# Recognizing a peroxiredoxin through its loops

A surface that mixes exposed backbone, rings and flexible positive charges poses a problem of fit: a binder must cover the nonpolar patches while leaving each polar group a partner or access to water. The target here is a thioredoxin-dependent peroxiredoxin from Pseudomonadota, and the binder is a helical miniprotein of 90 residues.

Target sequence: MNLPQDLTLASTSAAPFTPARLQGQWTVLYFYPKDATPGCTSEGCAFRDLHPDFRALEAQVIGVSRDSIASHEKFRTKQQFPFELVSDPEEILCRAFDVIKEKHNYGKTYMGIERSTFLLNPQGEVVRAWRKVKVAGHAEEVLQALRAAQG

Starting binder: GEEELLKLYKKVIDNVVKKAKKELSKKELKVFRIYADLMLDNRDDKLYTIDALMEDLFELKDEYGDFSDDVFKKMEKYFKELKKEFKKLQ

The predicted pose of the binder on its target:
């Protein structure tokens, strides 16, 4: 993927997100449609519950959606997420990872985030991608893939 | 105060559920209430739209039941009514 070199996005971390954040350690970068919905809460909580295992493998978890930073702070605090949430309201990061897709739900068609996860190595290269993610069992599958990639 | 205002919002939810009983089953109304509560909790967020709620609901349909497209459209109708009623209290 091709990220603007000067990209800066608001994040729940102390420093804004920049492409340099994806260098120096393994990254689980996951994209979800909307803060505080049941599906997105389940996904975030699953990554939270496995976060000690990800950290033991020296991997960071980063969540991305188009929600405002204020929404992200509320969501992270309520669910006690130990990882950062990046605000991408202009879809710059989303488009770089090609996760904005046409969706067809009960006769409606619209553009939105296709639930996706990317495993990046310490050089910032994608080594595994999950698209059209179903939340059940997903975070464990990502953890297993991380172990395999490091082995 | 804030506690009394919250009771008014919850009463609005109850009233809309009473109307929706004509078209939605008990099982469907339980799911409707889950998302109605989310609408209440996030009523001050302009990006927390009915479309976003319906997307999540549809994505989890296998967990909630085998709802028809017609049921989703009816739920959406009643979410729109609920949002209109919430605005009257703001």
């Amino acid at each position: 993927m091709n990220l603007p070199q000067d990209l800066t996005l608001a994040s729940t971390s102390a420093a804004p997100f920049t492409p340099a954040r994806l260098q120096g350690q393994w990254t689980v970068l996951y994209f979800y449609p909307k803060d505080a919905t049941p599906g997105c809460t389940s996904e975030g909580c699953a990554f939270r519950d496995l976060h000690p295992d990800f950290r033991a493998l020296e991997a960071q978890v980063i969540g991305v959606s188009r929600d405002s930073i204020a929404s992200h702070e509320k969501f992270r605090t309520k669910q006690q997420f130990p990882f950062e949430l990046v605000s991408d309201p202009e879809e710059i990061l989303c488009r770089a990872f090609d996760v904005i897709k046409e969706k067809h739900n009960y006769g409606k068609t619209y553009m939105g985030i296709e639930r996706s996860t990317f495993l990046l190595n310490p050089q910032g290269e994608v080594v595994r991608a999950w698209r059209k993610v179903k939340v059940a069992g997903h975070a464990e599958e990502v953890l297993q893939a991380l172990r395999a990639a490091q082995g | 105060g804030e506690e009394e205002l919250l009771k008014l919002y919850k009463k609005v939810i109850d009233n809309v559920v009473k109307k929706a009983k004509k078209e939605l089953s008990k099982k469907e109304l339980k799911v409707f209430r889950i998302y109605a509560d989310l609408m209440l909790d996030n009523r001050d967020d302009k990006l927390y739209t009915i479309d976003a709620l319906m997307e999540d609901l549809f994505e989890l349909k296998d967990e909630y039941g085998d709802f028809s497209d017609d049921v989703f459209k009816k739920m959406e109708k009643y979410f729109k009514e609920l949002k209109k009623e919430f605005k009257k209290l703001q």

All structures and outcomes here are computed predictions, with no laboratory measurement behind them. The site includes the target's Lys34–Cys40 segment, the hairpin carrying Tyr106, and nearby Arg115. Each step changes the parent, meaning the best design so far.

## The Thr37–Gly39 segment and the Tyr106 ring

Asp56Ser may leave the binder about as potent as the parent. In the binder's third helix, Asp56 hydrogen-bonds to the target's Thr37 and the backbone of Gly39. Serine keeps only the packing against Thr37, so those bonds appear dispensable here. The parent stays.

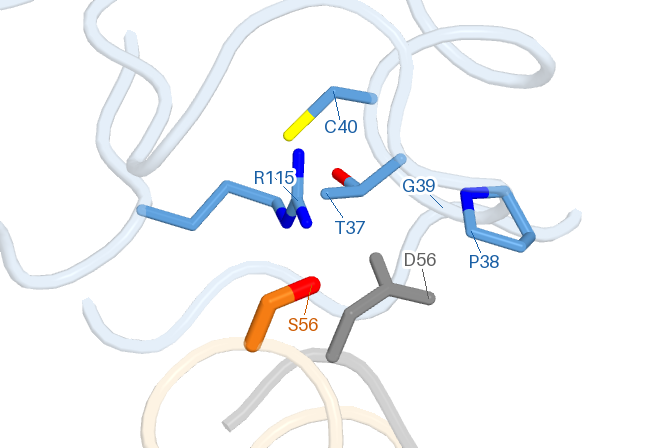
Asp56Ser near target Thr37 and Gly39, with the old side chain gray, the new one orange and the target's residues blue. The close-ups each come from a single predicted structure, whose polar contacts are dashed; the description keeps to bonds found in a majority of the models.

Should Asp56Glu be adopted, the target is predicted to be held more weakly. Glutamate offers the same charge one methylene farther out, but its placement is too uncertain for contacts to explain the loss. Asp56 remains.

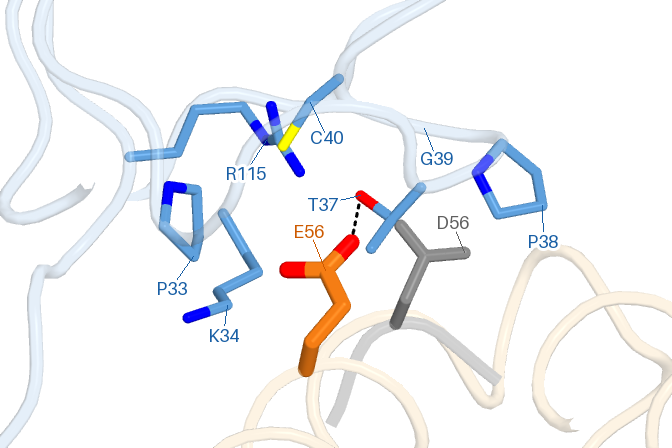
Asp56Glu beside target Thr37, Gly39 and Arg115.

For Phe72Thr, the predicted call is reduced binding. Phe72, in the binder's fourth helix, lies against the target's Tyr106. Threonine still touches that ring, but probably covers it less well, and binder Glu76 stops packing there too. The change is dropped.

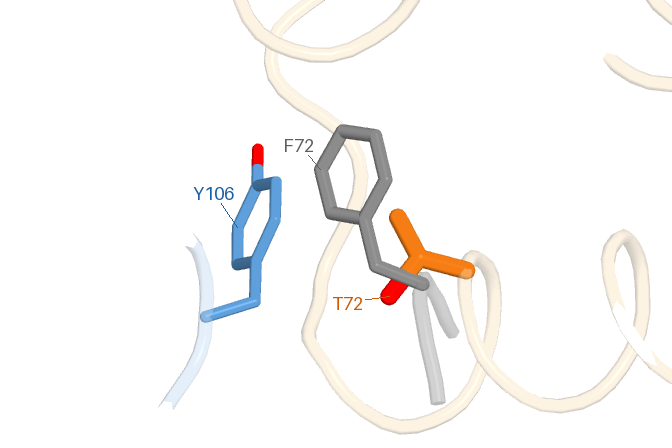
Phe72Thr against target Tyr106.

The Leu60His variant is judged to bind worse than the parent in the model. Leu60, in the third helix, rests on the target's Pro38 and Gly39, whereas histidine only grazes Gly39, Arg115 and Val135. A polar ring seems a poor substitute for that nonpolar cover, and leucine stays.

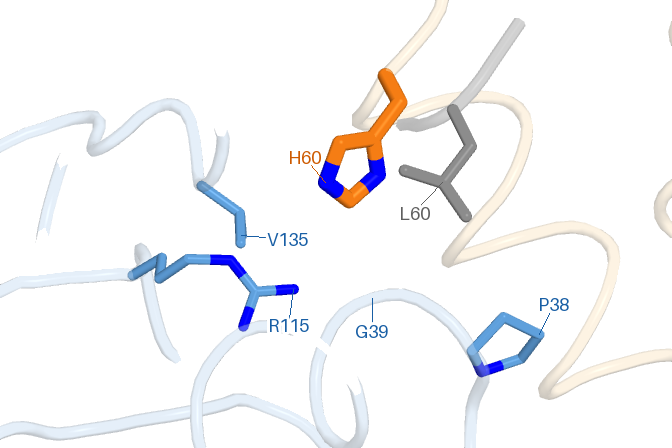
Leu60His among target Pro38, Gly39, Arg115 and Val135.

## The hairpin and Arg115

Against the parent, Glu55Asp wins on predicted affinity. This third-helix residue keeps its salt bridge to the target's Lys103 and its packing on Tyr110. It gives up contact with Pro33 but adds a hydrogen bond to Tyr110, suggesting that the shorter chain places its carboxylate where it can serve two partners. This becomes the parent.

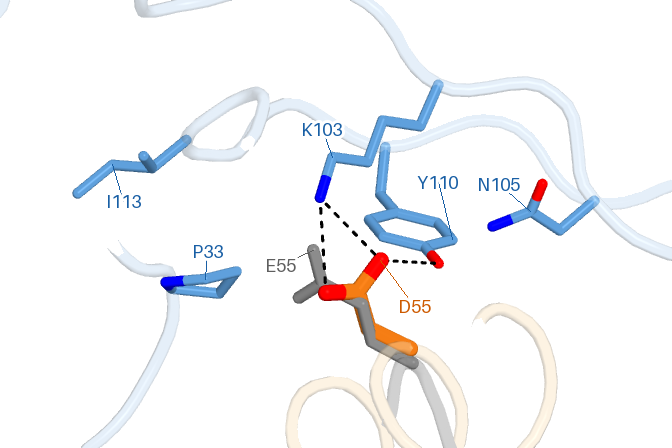
Glu55Asp with target Pro33, Lys103 and Tyr110.

Phe72His may render the binder less potent. Histidine packs on the target's Tyr106 and even hydrogen-bonds to it, but binder Asp69 and Lys73 lose touch with that ring. Together with the threonine result, this suggests that broad nonpolar contact is worth more here than a polar bond. Phe72 is kept.

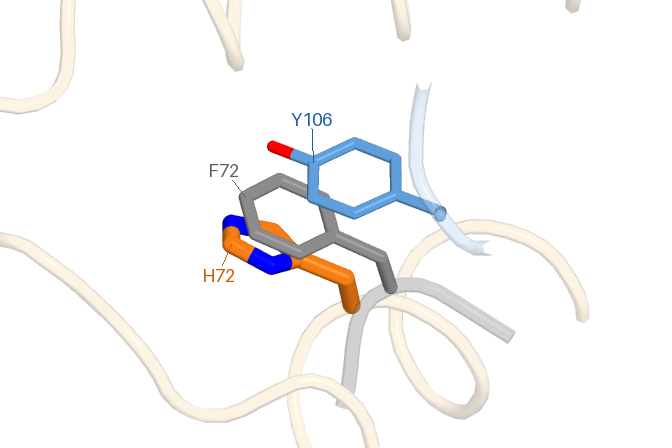
Phe72His against target Tyr106.

With Met54Tyr, the target is expected to be held far more weakly. Met54, in the third helix, packs on the target's Tyr106; tyrosine lies against Lys108 and Tyr110 instead. Binder residues 47 and 48 also lose hydrogen bonds to the target's Lys34–Asp35 stretch. The rigid ring may disturb the wider fit, and it is set aside.

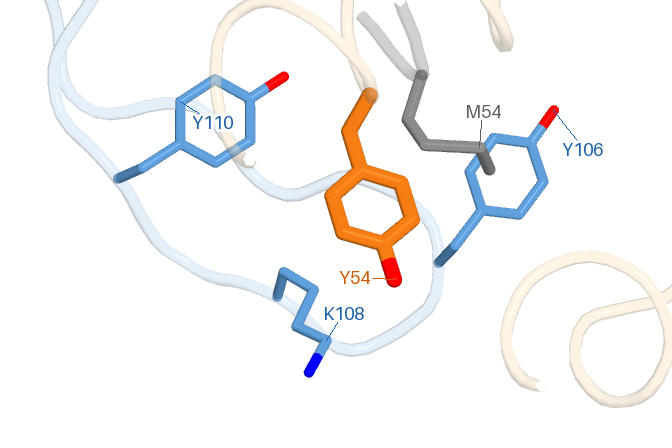
Met54Tyr among target Tyr106, Lys108 and Tyr110.

Glu59Met draws a prediction of greatly reduced binding. Glu59, in the third helix, forms a salt bridge with the target's Arg115. Methionine cannot pair with that charge and merely brushes Val133, so it probably offers little in exchange. Glutamate remains.

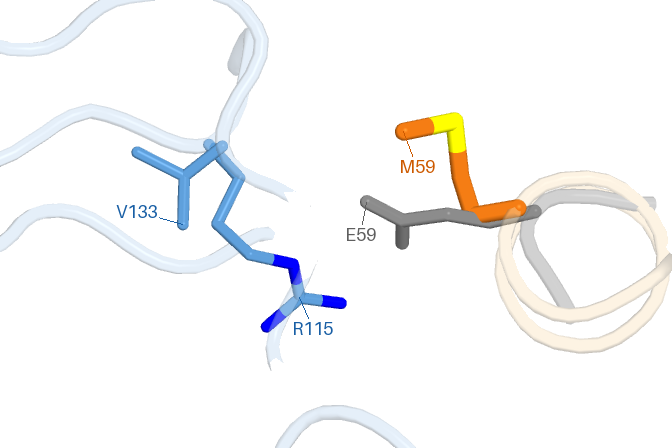
Glu59Met near target Arg115 and Val133.

The Asp55Tyr variant is assessed as a weaker binder in the model. Tyrosine packs on the target's Lys103, Asn105 and Tyr110, but forfeits both the salt bridge and the hydrogen bond. Added surface apparently cannot replace a well-placed carboxylate, so Asp55 stays.

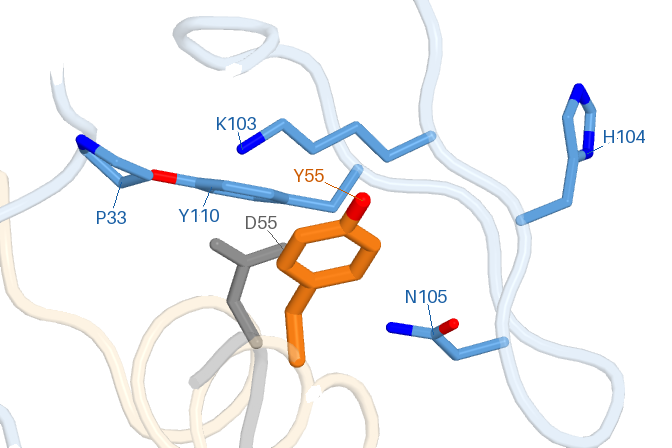
Asp55Tyr beside target Lys103, Asn105 and Tyr110.

## The surface from Lys34 to Cys40

Asp56Glu, now tried with Asp55 in place, loses to the parent on predicted affinity. This time glutamate has a defined position: it keeps aspartate's contacts with the target's Thr37 and Gly39, and adds a hydrogen bond to the Cys40 backbone and a salt bridge to Arg115. These contacts do not explain the loss, and the change is again dropped.

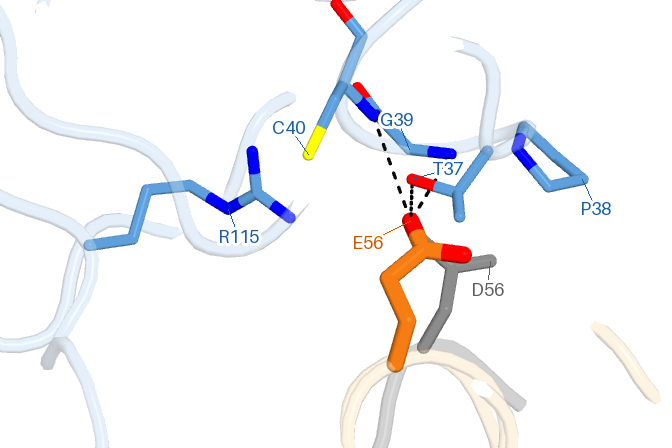
Asp56Glu with target Thr37, Gly39, Cys40 and Arg115.

Ile34Trp + Leu38Asn + Phe72Trp may make the binder less potent. In its second helix, Trp34 packs on the target's Pro38, which isoleucine scarcely reached, and Asn38 keeps leucine's Pro38 contact while hydrogen-bonding to the Ala36 backbone. Trp72, however, finds no stable contact to replace phenylalanine's on Tyr106. That is a plausible cost, though the effects cannot be separated. None is kept.

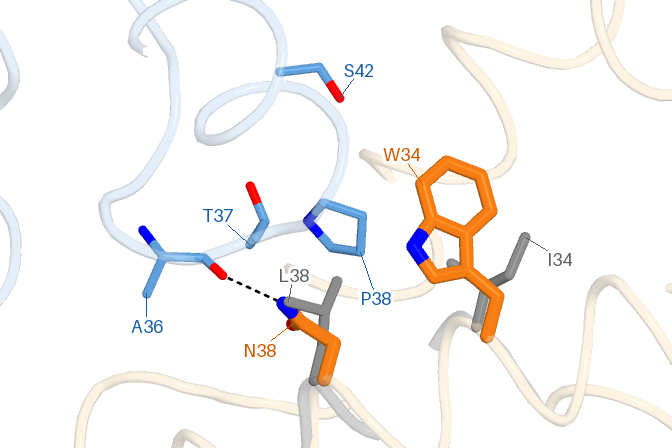
Leu38Asn and Ile34Trp near target Ala36, Thr37 and Pro38, with the old binder laid onto the new pose.

Should Leu47Glu be adopted, the model expects a tighter hold on the target. This binder loop residue hydrogen-bonds to the target's Lys34 through backbone both before and after the change, so no new side-chain contact explains the gain. Added negative charge may suit this lysine-rich surface, and elsewhere binder Asp62 gains a salt bridge to Lys134. The variant becomes the parent.

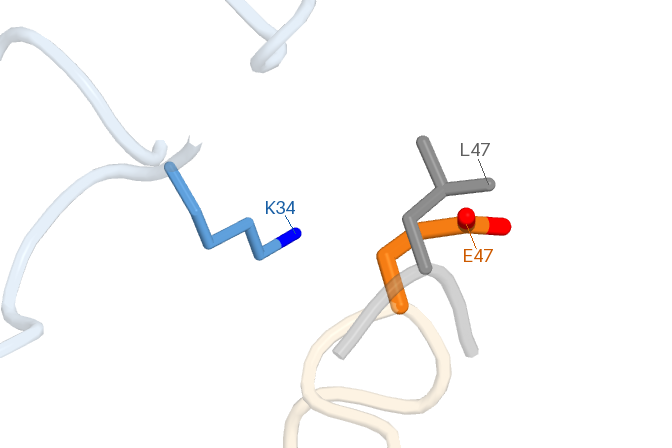
Leu47Glu beside target Lys34.

For Tyr35His + Tyr48Met + Leu60Met, the prediction is essentially unchanged binding. Binder His35 packs on the target's Pro38 as tyrosine did. In the loop, Met48 keeps the packing on Ala36 and Thr37 but loses a hydrogen bond to the Ala36 backbone, while Met60 keeps Gly39 and trades Pro38 for Val135. Packing grows around the target's Ala36–Pro38 as salt bridges to Lys108 and Arg115 disappear, so gains and losses may cancel. The parent stays.

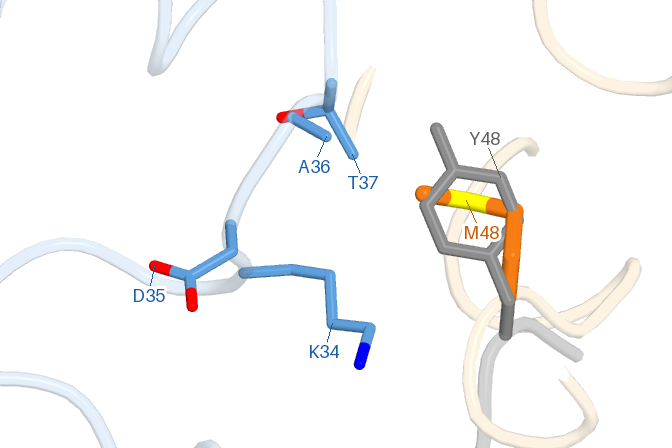
Tyr48Met along target Lys34, Asp35, Ala36 and Thr37.

## Lys108 and the flanks of Pro38

The Glu76Gln variant is judged worse than the parent in predicted binding. Glu76, in the fourth helix, packs on the target's Tyr106 and forms a salt bridge with Lys108. Glutamine is similar in size but neutral, and makes only slight contact with either. The charge probably holds this side chain in place, and Glu76 is retained.

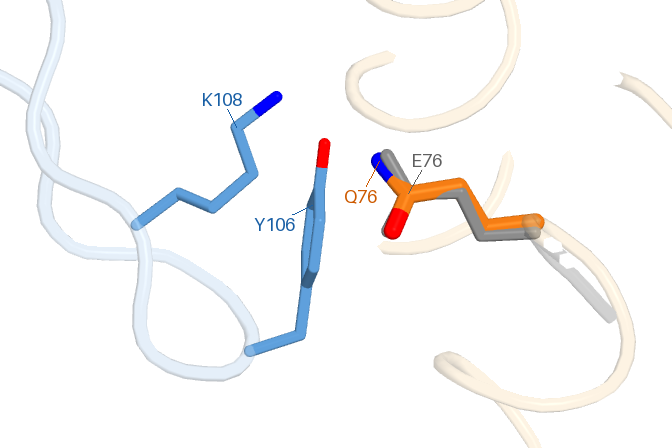
Glu76Gln near target Tyr106 and Lys108.

Against the parent, Tyr35His + Leu38Ala + Tyr48Met wins by a wide margin on predicted affinity. Binder His35 and Ala38 both keep contact with the target's Pro38, and Ile34 now joins them. Met48 gives up tyrosine's hydrogen bond but spans Lys34, Ala36 and Thr37, while binder Asp45 gains a salt bridge to Lys34.

Slimmer side chains may let the second helix and loop settle more snugly. The earlier tie also contained His35 and Met48, but this variant both adds Ala38 and keeps Leu60, so no single change can take the credit. All three are carried forward.

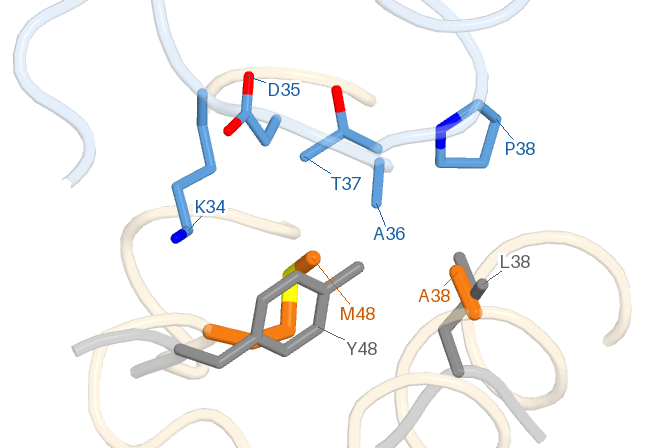
Tyr48Met and Leu38Ala along target Lys34, Ala36, Thr37 and Pro38.

Asp41Phe + Asp56Ile + Phe58Leu may render the binder far less potent. In the second helix, Phe41 exchanges a salt bridge to the target's Lys78 for packing on Ala36, Lys74 and Phe75. Ile56 touches Lys34 and Thr37 but loses aspartate's hydrogen bonds, while Leu58 keeps phenylalanine's contacts with Asn105 and Tyr106. Replacing two carboxylates with hydrocarbon may leave polar groups unsatisfied, though the cost cannot be assigned to one change. The parent stays.

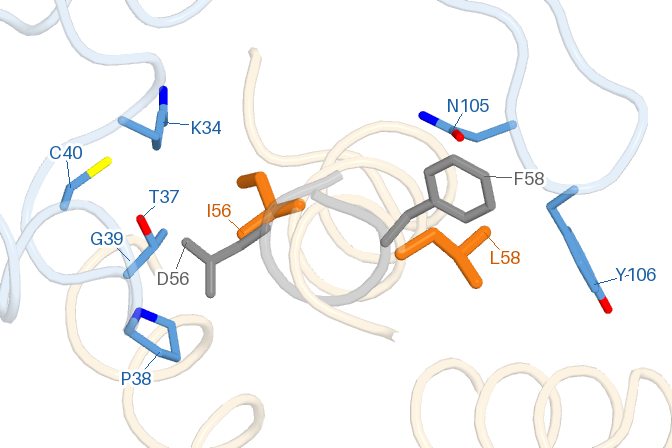
Asp56Ile and Phe58Leu with target Lys34, Thr37, Gly39, Asn105 and Tyr106.

## What the site asks of a binder

The best design carries Tyr35His + Leu38Ala + Leu47Glu + Tyr48Met + Glu55Asp. It is predicted to bind far better than the start, with a confidently modelled interface.

Final binder: GEEELLKLYKKVIDNVVKKAKKELSKKELKVFRIHADAMLDNRDDKEMTIDALMDDLFELKDEYGDFSDDVFKKMEKYFKELKKEFKKLQ

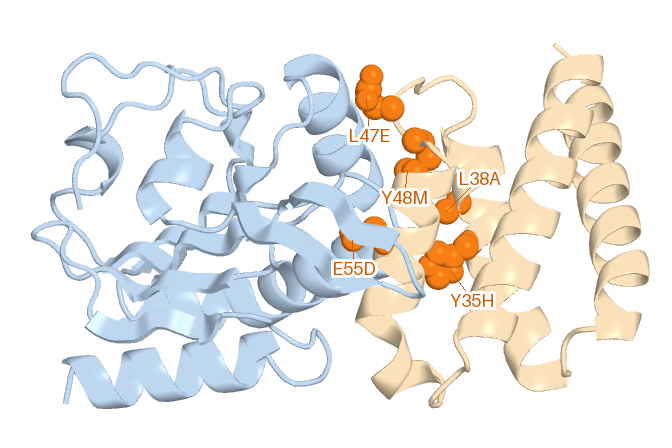
The final complex, with the target pale blue, the binder pale orange and the side chains that differ from the start as orange spheres.

The predictions favor two packing patches bordered by acids. Around the target's Tyr106, the binder uses Met54, Phe58 and Phe72, with flexible methionine preferred to tyrosine at 54 and phenylalanine to polar residues at 72. Along the target's Lys34–Gly39, the compact His35, Ala38 and Met48 are favored as a set, with nonpolar Leu60 beside them.

Among the binder's acids, the best supported are short Asp55 facing the target's Lys103 and Tyr110, Glu59 facing Arg115, Glu76 facing Lys108, and Glu47 in the loop. Position 56 suits a short polar residue, aspartate or serine.

The predictions argue against lengthening Asp56 to glutamate, neutralizing the acids at 55, 59 or 76, and putting histidine at 60 or 72. They also warn against judging a change by added contacts alone, since a side chain can gain bonds while the design as a whole fares worse.